Designing a nanobody against an Alistipes Arm DNA-binding domain

The site on this Arm DNA-binding domain-containing protein from Alistipes poses a mixed chemical problem. A helical face offers hydrophobic side chains among polar ones, while the neighbouring strand and loops present backbone groups and charges of both signs. A binder must make up for the water it displaces from each. All structures and binding effects here come from computation rather than measurement.

The target sequence: MKRTTFSVVFFCKKTKLTKKGTAPIYARITTSGRSTEIYTQCRIEPEHWNQRLERCMLRDPVSTQINGILATYRTNILAAYG

The starting nanobody, 121 residues long: QVQLQESGGGLVQAGGSLRLSCAASGRTSSINVAGWFRQAPGTEREFVAAIIWRFGPTYYADSVKGRFTISIDKAKNTVYLQMNSLKPEDTAVYYCAAAEDLYTRGWVRYWGQGTQVTVSS

Modelled complex:
Amino acid sequence: MKRTTFSVVFFCKKTKLTKKGTAPIYARITTSGRSTEIYTQCRIEPEHWNQRLERCMLRDPVSTQINGILATYRTNILAAYG
Amino acid sequence: QVQLQESGGGLVQAGGSLRLSCAASGRTSSINVAGWFRQAPGTEREFVAAIIWRFGPTYYADSVKGRFTISIDKAKNTVYLQMNSLKPEDTAVYYCAAAEDLYTRGWVRYWGQGTQVTVSS
Repeated sequence: MKRTTFSVVFFCKKTKLTKKGTAPIYARITTSGRSTEIYTQCRIEPEHWNQRLERCMLRDPVSTQINGILATYRTNILAAYG
Repeated sequence: QVQLQESGGGLVQAGGSLRLSCAASGRTSSINVAGWFRQAPGTEREFVAAIIWRFGPTYYADSVKGRFTISIDKAKNTVYLQMNSLKPEDTAVYYCAAAEDLYTRGWVRYWGQGTQVTVSS
């Protein structure tokens, strides 16, 4: 059985910050050294994104919705890989 | 430039089911997020469920998780909310919501007019 590596990382792409002060959240999917990025349709003010935890740190209802959507992305991507 | 029209509300006994529909019209190509909110009298409008149009991830409020299912029919530009195991606490006006993206601090750009759901005990 060949060993393959697989990872999913959510990140705020600050290079695409808009004048509204938000940047898009992407998922980076890496398999065996190759990566692809998908736009999650979620946006955040970068100062509220924690990259180590891969989540929005605000406690308001929309931030909870965003974090929940990202968790569902992760589940769906992992299921598609496996 | 987008109009949302809900349907499927009504009166139902506790434990029953309803399916809400929300048809989108107008410049619908910009809709990438859809969802449902609800408002009971004397309360603030609260989140129920959301779905990402392109990829399908969903998120539900804790109070409805496991009982409600959000889904879409892309060909009809329609969002559904299947509501099972209804409780009197689910009584509210249900609003369809849509947007280009989920943004912190409020994402809804378009609202429907609302449809009443009443669950009798």

Residues are numbered sequentially along each chain, without an antibody numbering scheme. At the start, the binder's CDR2 loop lies against the helical face around target Ile69 and Tyr73. In CDR3, binder Leu102 forms backbone hydrogen bonds with target Gln41 and Arg43. Each design makes one substitution in the current lead, the best design so far.

Design 1. Put simply, isoleucine in place of Ala50 in CDR2 is predicted to make this binder hold the target more tightly. Alanine only grazes target Ile69, whereas isoleucine rests against it, although binder Ile52 loses touch with target Tyr73. The larger side chain probably fills spare room at the interface. Ile50 is carried forward.

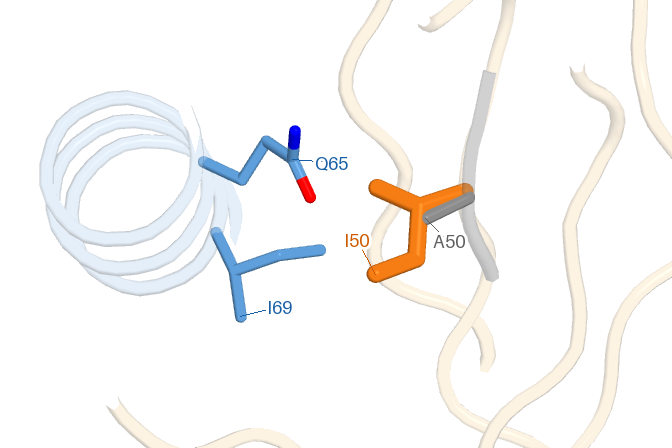
Isoleucine in place of Ala50 near target Gln65 and Ile69, with the old side chain gray, the new one orange and target residues blue. In every panel, a dashed line is a polar contact in that particular model; some don't hold up in repeat predictions, and the text doesn't count them.

Design 2. For asparagine in place of Tyr59 in CDR2, the predicted outcome relative to the current lead is a loss. Tyrosine lies along the target helix, covering Thr64, Gln65, Gly68 and Ile69, and asparagine reaches only the last two. Binder Leu102 also leaves target Ile69, while binder Ile52 regains Tyr73. These changes alone need not explain the loss. Tyr59 stays.

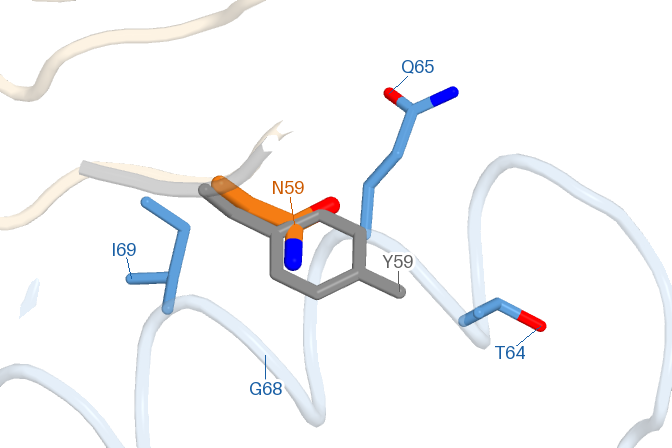
Asparagine in place of Tyr59, beside target Thr64, Gln65, Gly68 and Ile69.

Design 3. With isoleucine in place of Tyr59, the modelled interface is plausibly less stable. Isoleucine also keeps only target Gly68 and Ile69, and binder Ile50 shifts from Ile69 to Gln65. Hydrophobic character alone is evidently not enough to replace the ring, so tyrosine is retained.

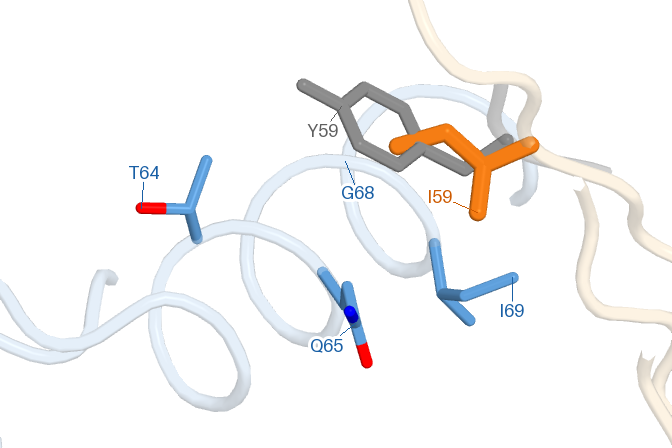
Isoleucine in place of Tyr59, with target Thr64, Gln65, Gly68 and Ile69.

Design 4. Were the binder to take aspartate in place of Tyr103 in CDR3, the expected result would be improved binding. Tyrosine simply leans on target Arg43. Aspartate forms salt bridges with Arg43 and Lys20 and a hydrogen bond with Thr22. Binder Thr104 and Arg105 also gain hydrogen bonds to the target backbone, at Glu45 and Lys20 respectively. A carboxylate suits this positive patch, but the benefit could equally come from removing a bulky ring. Asp103 joins the current lead.

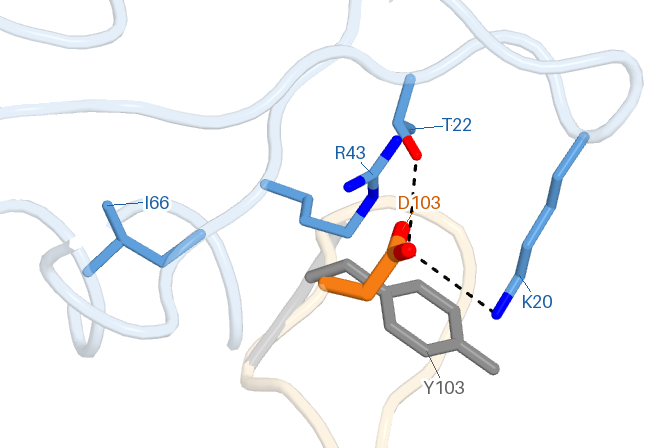
Aspartate in place of Tyr103, among target Lys20, Thr22, Arg43 and Ile66.

Design 5. Next is glycine in place of Thr58 in CDR2, and its computed binding is weaker than that of the current lead. Threonine's backbone hydrogen-bonds to target Thr72, while glycine makes no lasting contact. Binder Pro57 loses target Ile69 and Tyr73, and binder Tyr59 loses Thr64. Glycine has the same backbone groups, so its flexibility is the likely cause. Thr58 remains.

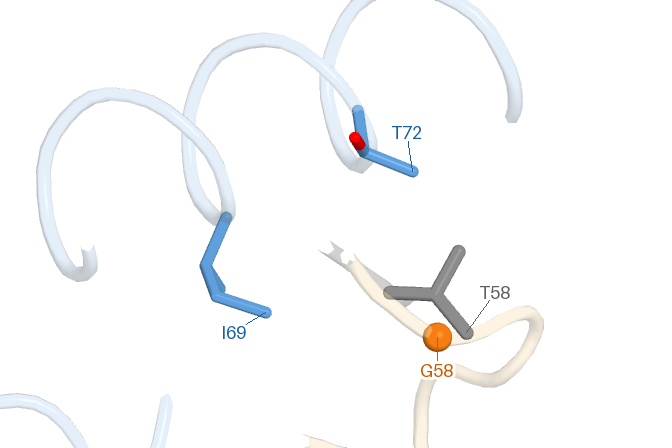
Glycine in place of Thr58, near target Ile69 and Thr72.

Design 6. Put simply, aspartate in place of Tyr59 leaves predicted binding about as tight as before. Like asparagine, it touches only target Gly68 and Ile69, and binder Leu102 trades Ile69 for Val62. The contacts do not explain why the two similar residues fare differently, though the lead has since acquired Asp103. Tyr59 is kept.

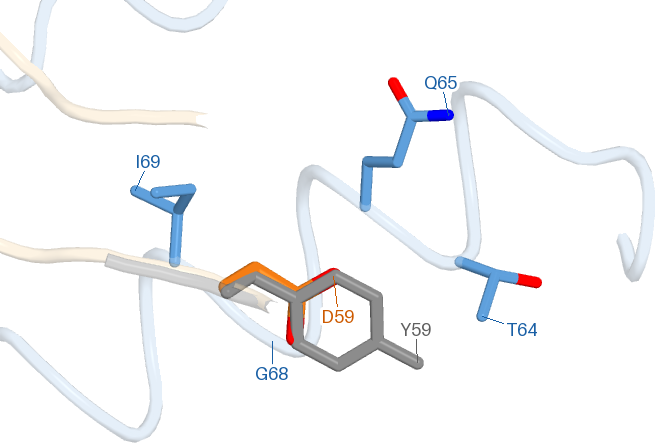
Aspartate in place of Tyr59, alongside target Thr64, Gln65, Gly68 and Ile69.

Design 7. For leucine in place of Tyr59, the computed outcome against the current lead is a wash. Leucine covers target Gln65, Gly68 and Ile69, missing only Thr64. Binder Ile50 picks up Gln65, and binder Pro57 lets go of Ile69. An aromatic ring appears dispensable here, but the lead is unchanged.

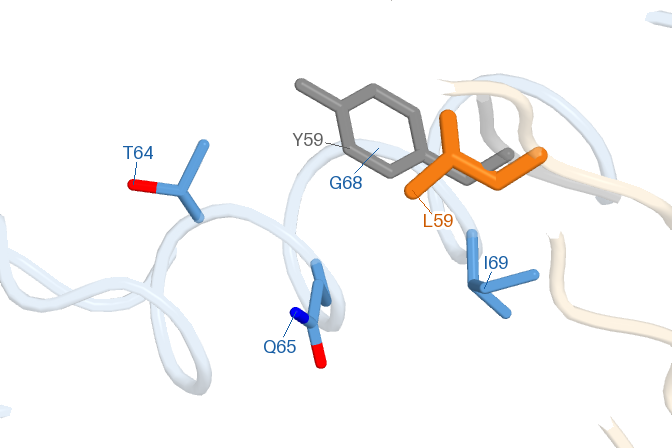
Leucine in place of Tyr59, facing target Thr64, Gln65, Gly68 and Ile69.

Design 8. After proline in place of Ile52 in CDR2, the predicted interface is plausibly less stable. In the current lead, isoleucine spans target Gln41, Ile69 and Tyr73, but proline keeps only Ile69. Binder Phe47, Ile50 and Phe55 lose target Gln65, Ile69 and Ile38 respectively. New hydrogen bonds from binder Ser30 and Asn32 to Gln41, and a contact between Ile50 and Gln65, apparently do not compensate. Proline's short reach and constrained backbone probably unsettle the loop, and Ile52 stays.

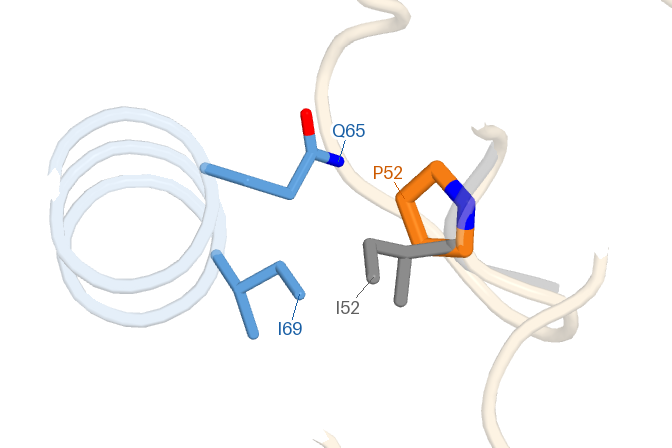
Proline in place of Ile52 near target Gln65 and Ile69, with the old binder overlaid on the new pose.

Design 9. Were the binder to carry methionine in place of Tyr59, no real change in binding would be expected. The long, flexible side chain reproduces tyrosine's contacts with target Thr64, Gln65, Gly68 and Ile69. It seems an adequate stand-in, but the current lead keeps tyrosine.

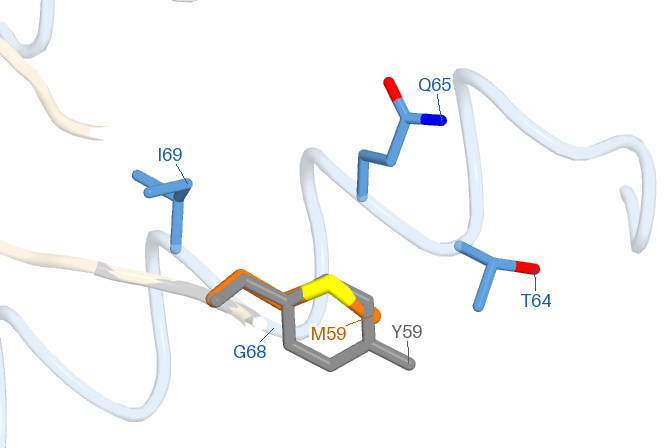
Methionine in place of Tyr59, next to target Thr64, Gln65, Gly68 and Ile69.

Design 10. The variant with serine in place of Asp103 has predicted binding on par with the current lead. Serine only brushes target Thr22, Arg43, Val62 and Ile66. Both salt bridges disappear, as do the hydrogen bond to Thr22 and those that binder Thr104 and Arg105 gained in design 4. That earlier improvement may therefore owe more to shedding tyrosine than to adding charge. Exposed salt bridges often yield little because water solvates the separated charges well. Asp103 is retained.

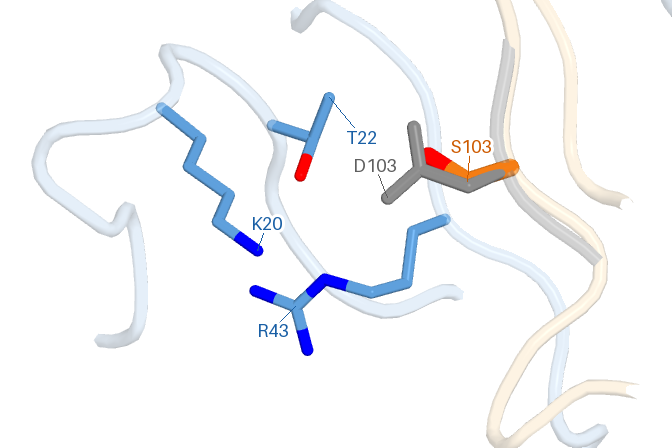
Serine in place of Asp103, with target Lys20, Thr22 and Arg43.

Design 11. Put simply, tyrosine in place of Arg105 in CDR3 is modelled to grip the target much as before. Both residues lie against target Lys20, Thr22 and Glu45. Tyrosine hydrogen-bonds to Glu45, whereas arginine bonds to the Lys20 backbone, and binder Thr104 switches its hydrogen bond from Glu45 to Ser63. These exchanges seem to balance, and Arg105 stays.

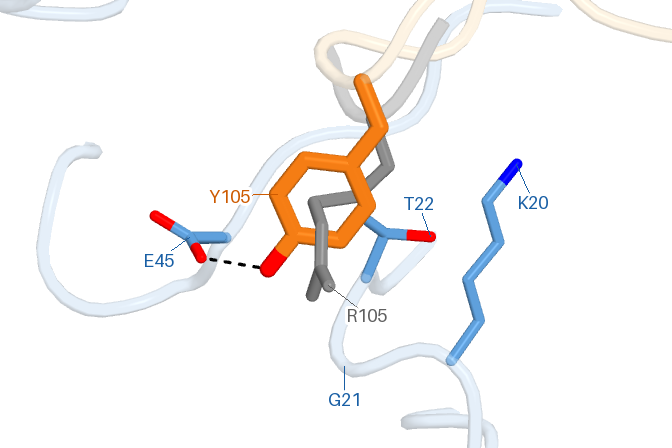
Tyrosine in place of Arg105, beside target Lys20, Gly21, Thr22 and Glu45.

Design 12. For leucine in place of Phe55 in CDR2, the predicted outcome is a draw with the current lead. Phenylalanine touches target Ile38 and Tyr73, and leucine keeps only Tyr73. The contact with Ile38 apparently contributes little. Phe55 remains.

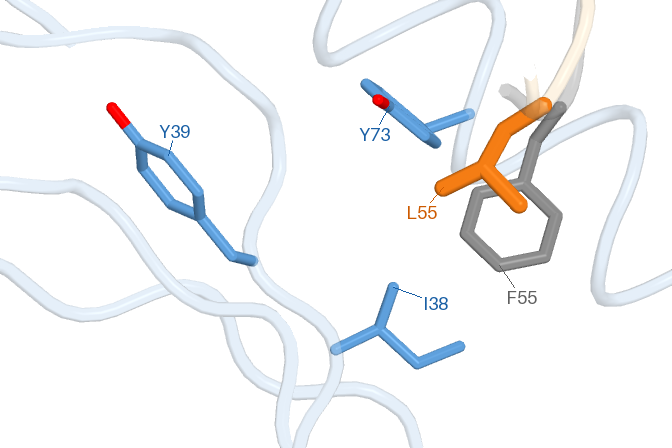
Leucine in place of Phe55, near target Ile38, Tyr39 and Tyr73.

Design 13. With arginine in place of Thr104 in CDR3, the computed interface is plausibly more stable. Arginine preserves the backbone pairing with target Arg43 and the contact with Ile44, while giving up threonine's hydrogen bond to the Glu45 backbone. It extends to Leu58, Ser63 and Ile66 and forms salt bridges with Glu45 and Asp60. Its shape seems well matched, with a hydrocarbon stem for the nonpolar surface and a positive tip for the acids, though their separate contributions are unknown. Arg104 is carried forward.

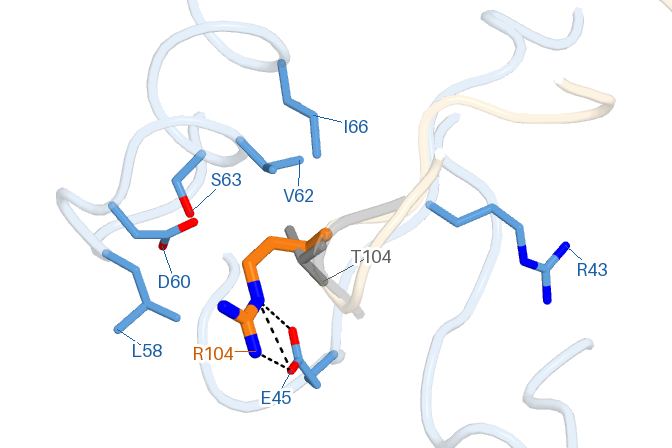
Arginine in place of Thr104, among target Arg43, Glu45, Leu58, Asp60, Ser63 and Ile66.

Design 14. Were the binder to have methionine in place of Ile52, the predicted result would be essentially unchanged binding. Methionine holds target Gln41 and Ile69 but not Tyr73, and binder Pro57 loses Ile69. Unlike proline, it retains the reach to Gln41 and an ordinary backbone, which may be why it is tolerated. The current lead keeps Ile52.

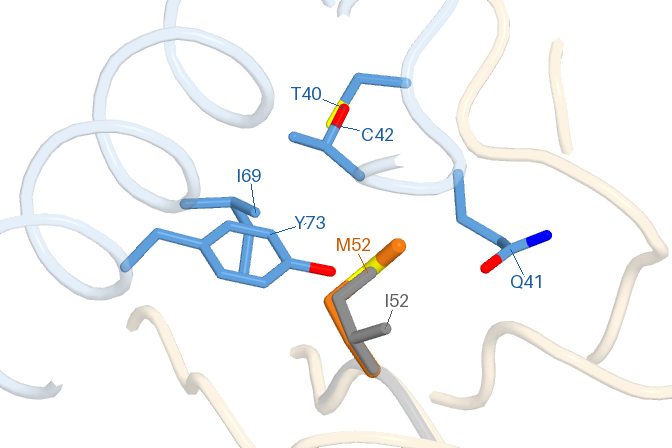
Methionine in place of Ile52, with target Gln41, Ile69 and Tyr73.

Design 15. For the variant with leucine in place of Ile50, modelled binding is level with the current lead. Leucine maintains the contact with target Ile69 and adds Gln65. The two isomers probably fill the space comparably, and Ile50 stays.

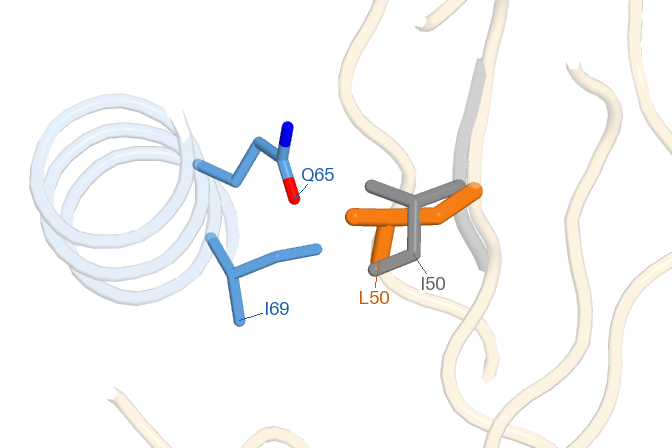
Leucine in place of Ile50, facing target Gln65 and Ile69.

Design 16. Put simply, aspartate in place of Ile50 is predicted to bind about as tightly as before. It still meets target Ile69, although binder Asp101 loses a hydrogen bond to target Gln41. A charge beside a hydrophobic residue is often costly, so this tolerance suggests that size matters more here than polarity. Ile50 is kept.

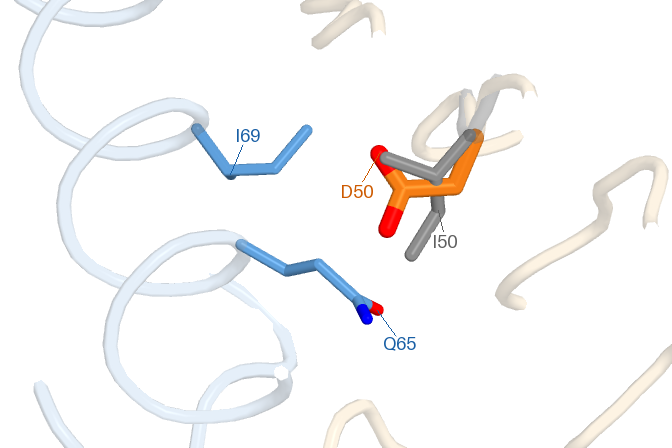
Aspartate in place of Ile50, beside target Gln65 and Ile69.

Design 17. For tyrosine in place of Ile50, the predicted outcome relative to the current lead is a large loss. Tyrosine touches target Gln65 instead of Ile69. Binder Phe47 loses Gln65, and binder Ile52 loses Gln41 and Tyr73, although binder Arg104 gains contacts with Glu45 and Val62. The ring is probably too large for the space and displaces the surrounding binder surface. Ile50 remains.

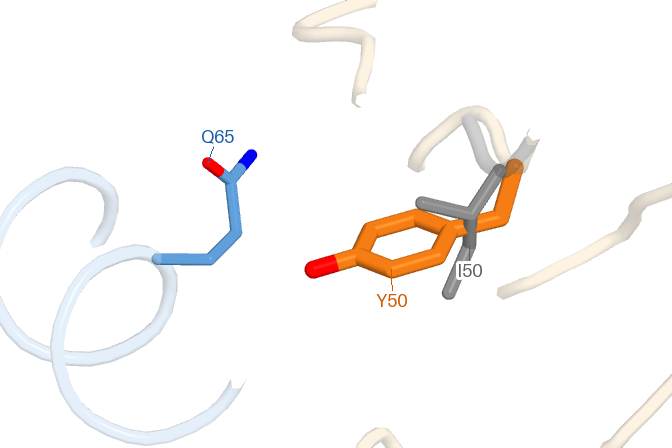
Tyrosine in place of Ile50 near target Gln65, with the old binder overlaid on the new pose.

The best design overall is design 13, which combines Ile50, Asp103 and Arg104. It is predicted to bind far better than the starting nanobody, and its interface is modelled with confidence.

The final sequence: QVQLQESGGGLVQAGGSLRLSCAASGRTSSINVAGWFRQAPGTEREFVAIIIWRFGPTYYADSVKGRFTISIDKAKNTVYLQMNSLKPEDTAVYYCAAAEDLDRRGWVRYWGQGTQVTVSS

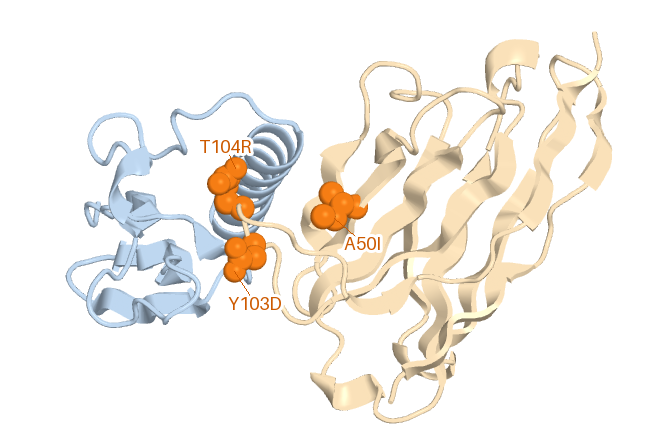
The final complex, with the target pale blue, the binder pale orange and the side chains that differ from the start as orange spheres.

Along the target helix, the predictions favor a medium-sized side chain at binder position 50, against target Ile69, and a nonpolar one such as isoleucine or methionine at 52. They favor keeping Thr58, whose backbone bonds to target Thr72. Tyrosine, methionine, leucine and aspartate all serve at 59, and phenylalanine or leucine at 55.

In CDR3, binder Leu102 and Arg104 pair with the target backbone at Gln41 and Arg43. The predictions favor a small polar residue at 103, not necessarily charged, and a long, positive side chain at 104 that reaches target Glu45 and Asp60. Position 105 accepts arginine or tyrosine. They disfavor glycine at 58, proline at 52, asparagine or isoleucine at 59, a return to alanine at 50 or tyrosine at 103, and above all a ring as bulky as tyrosine's at 50.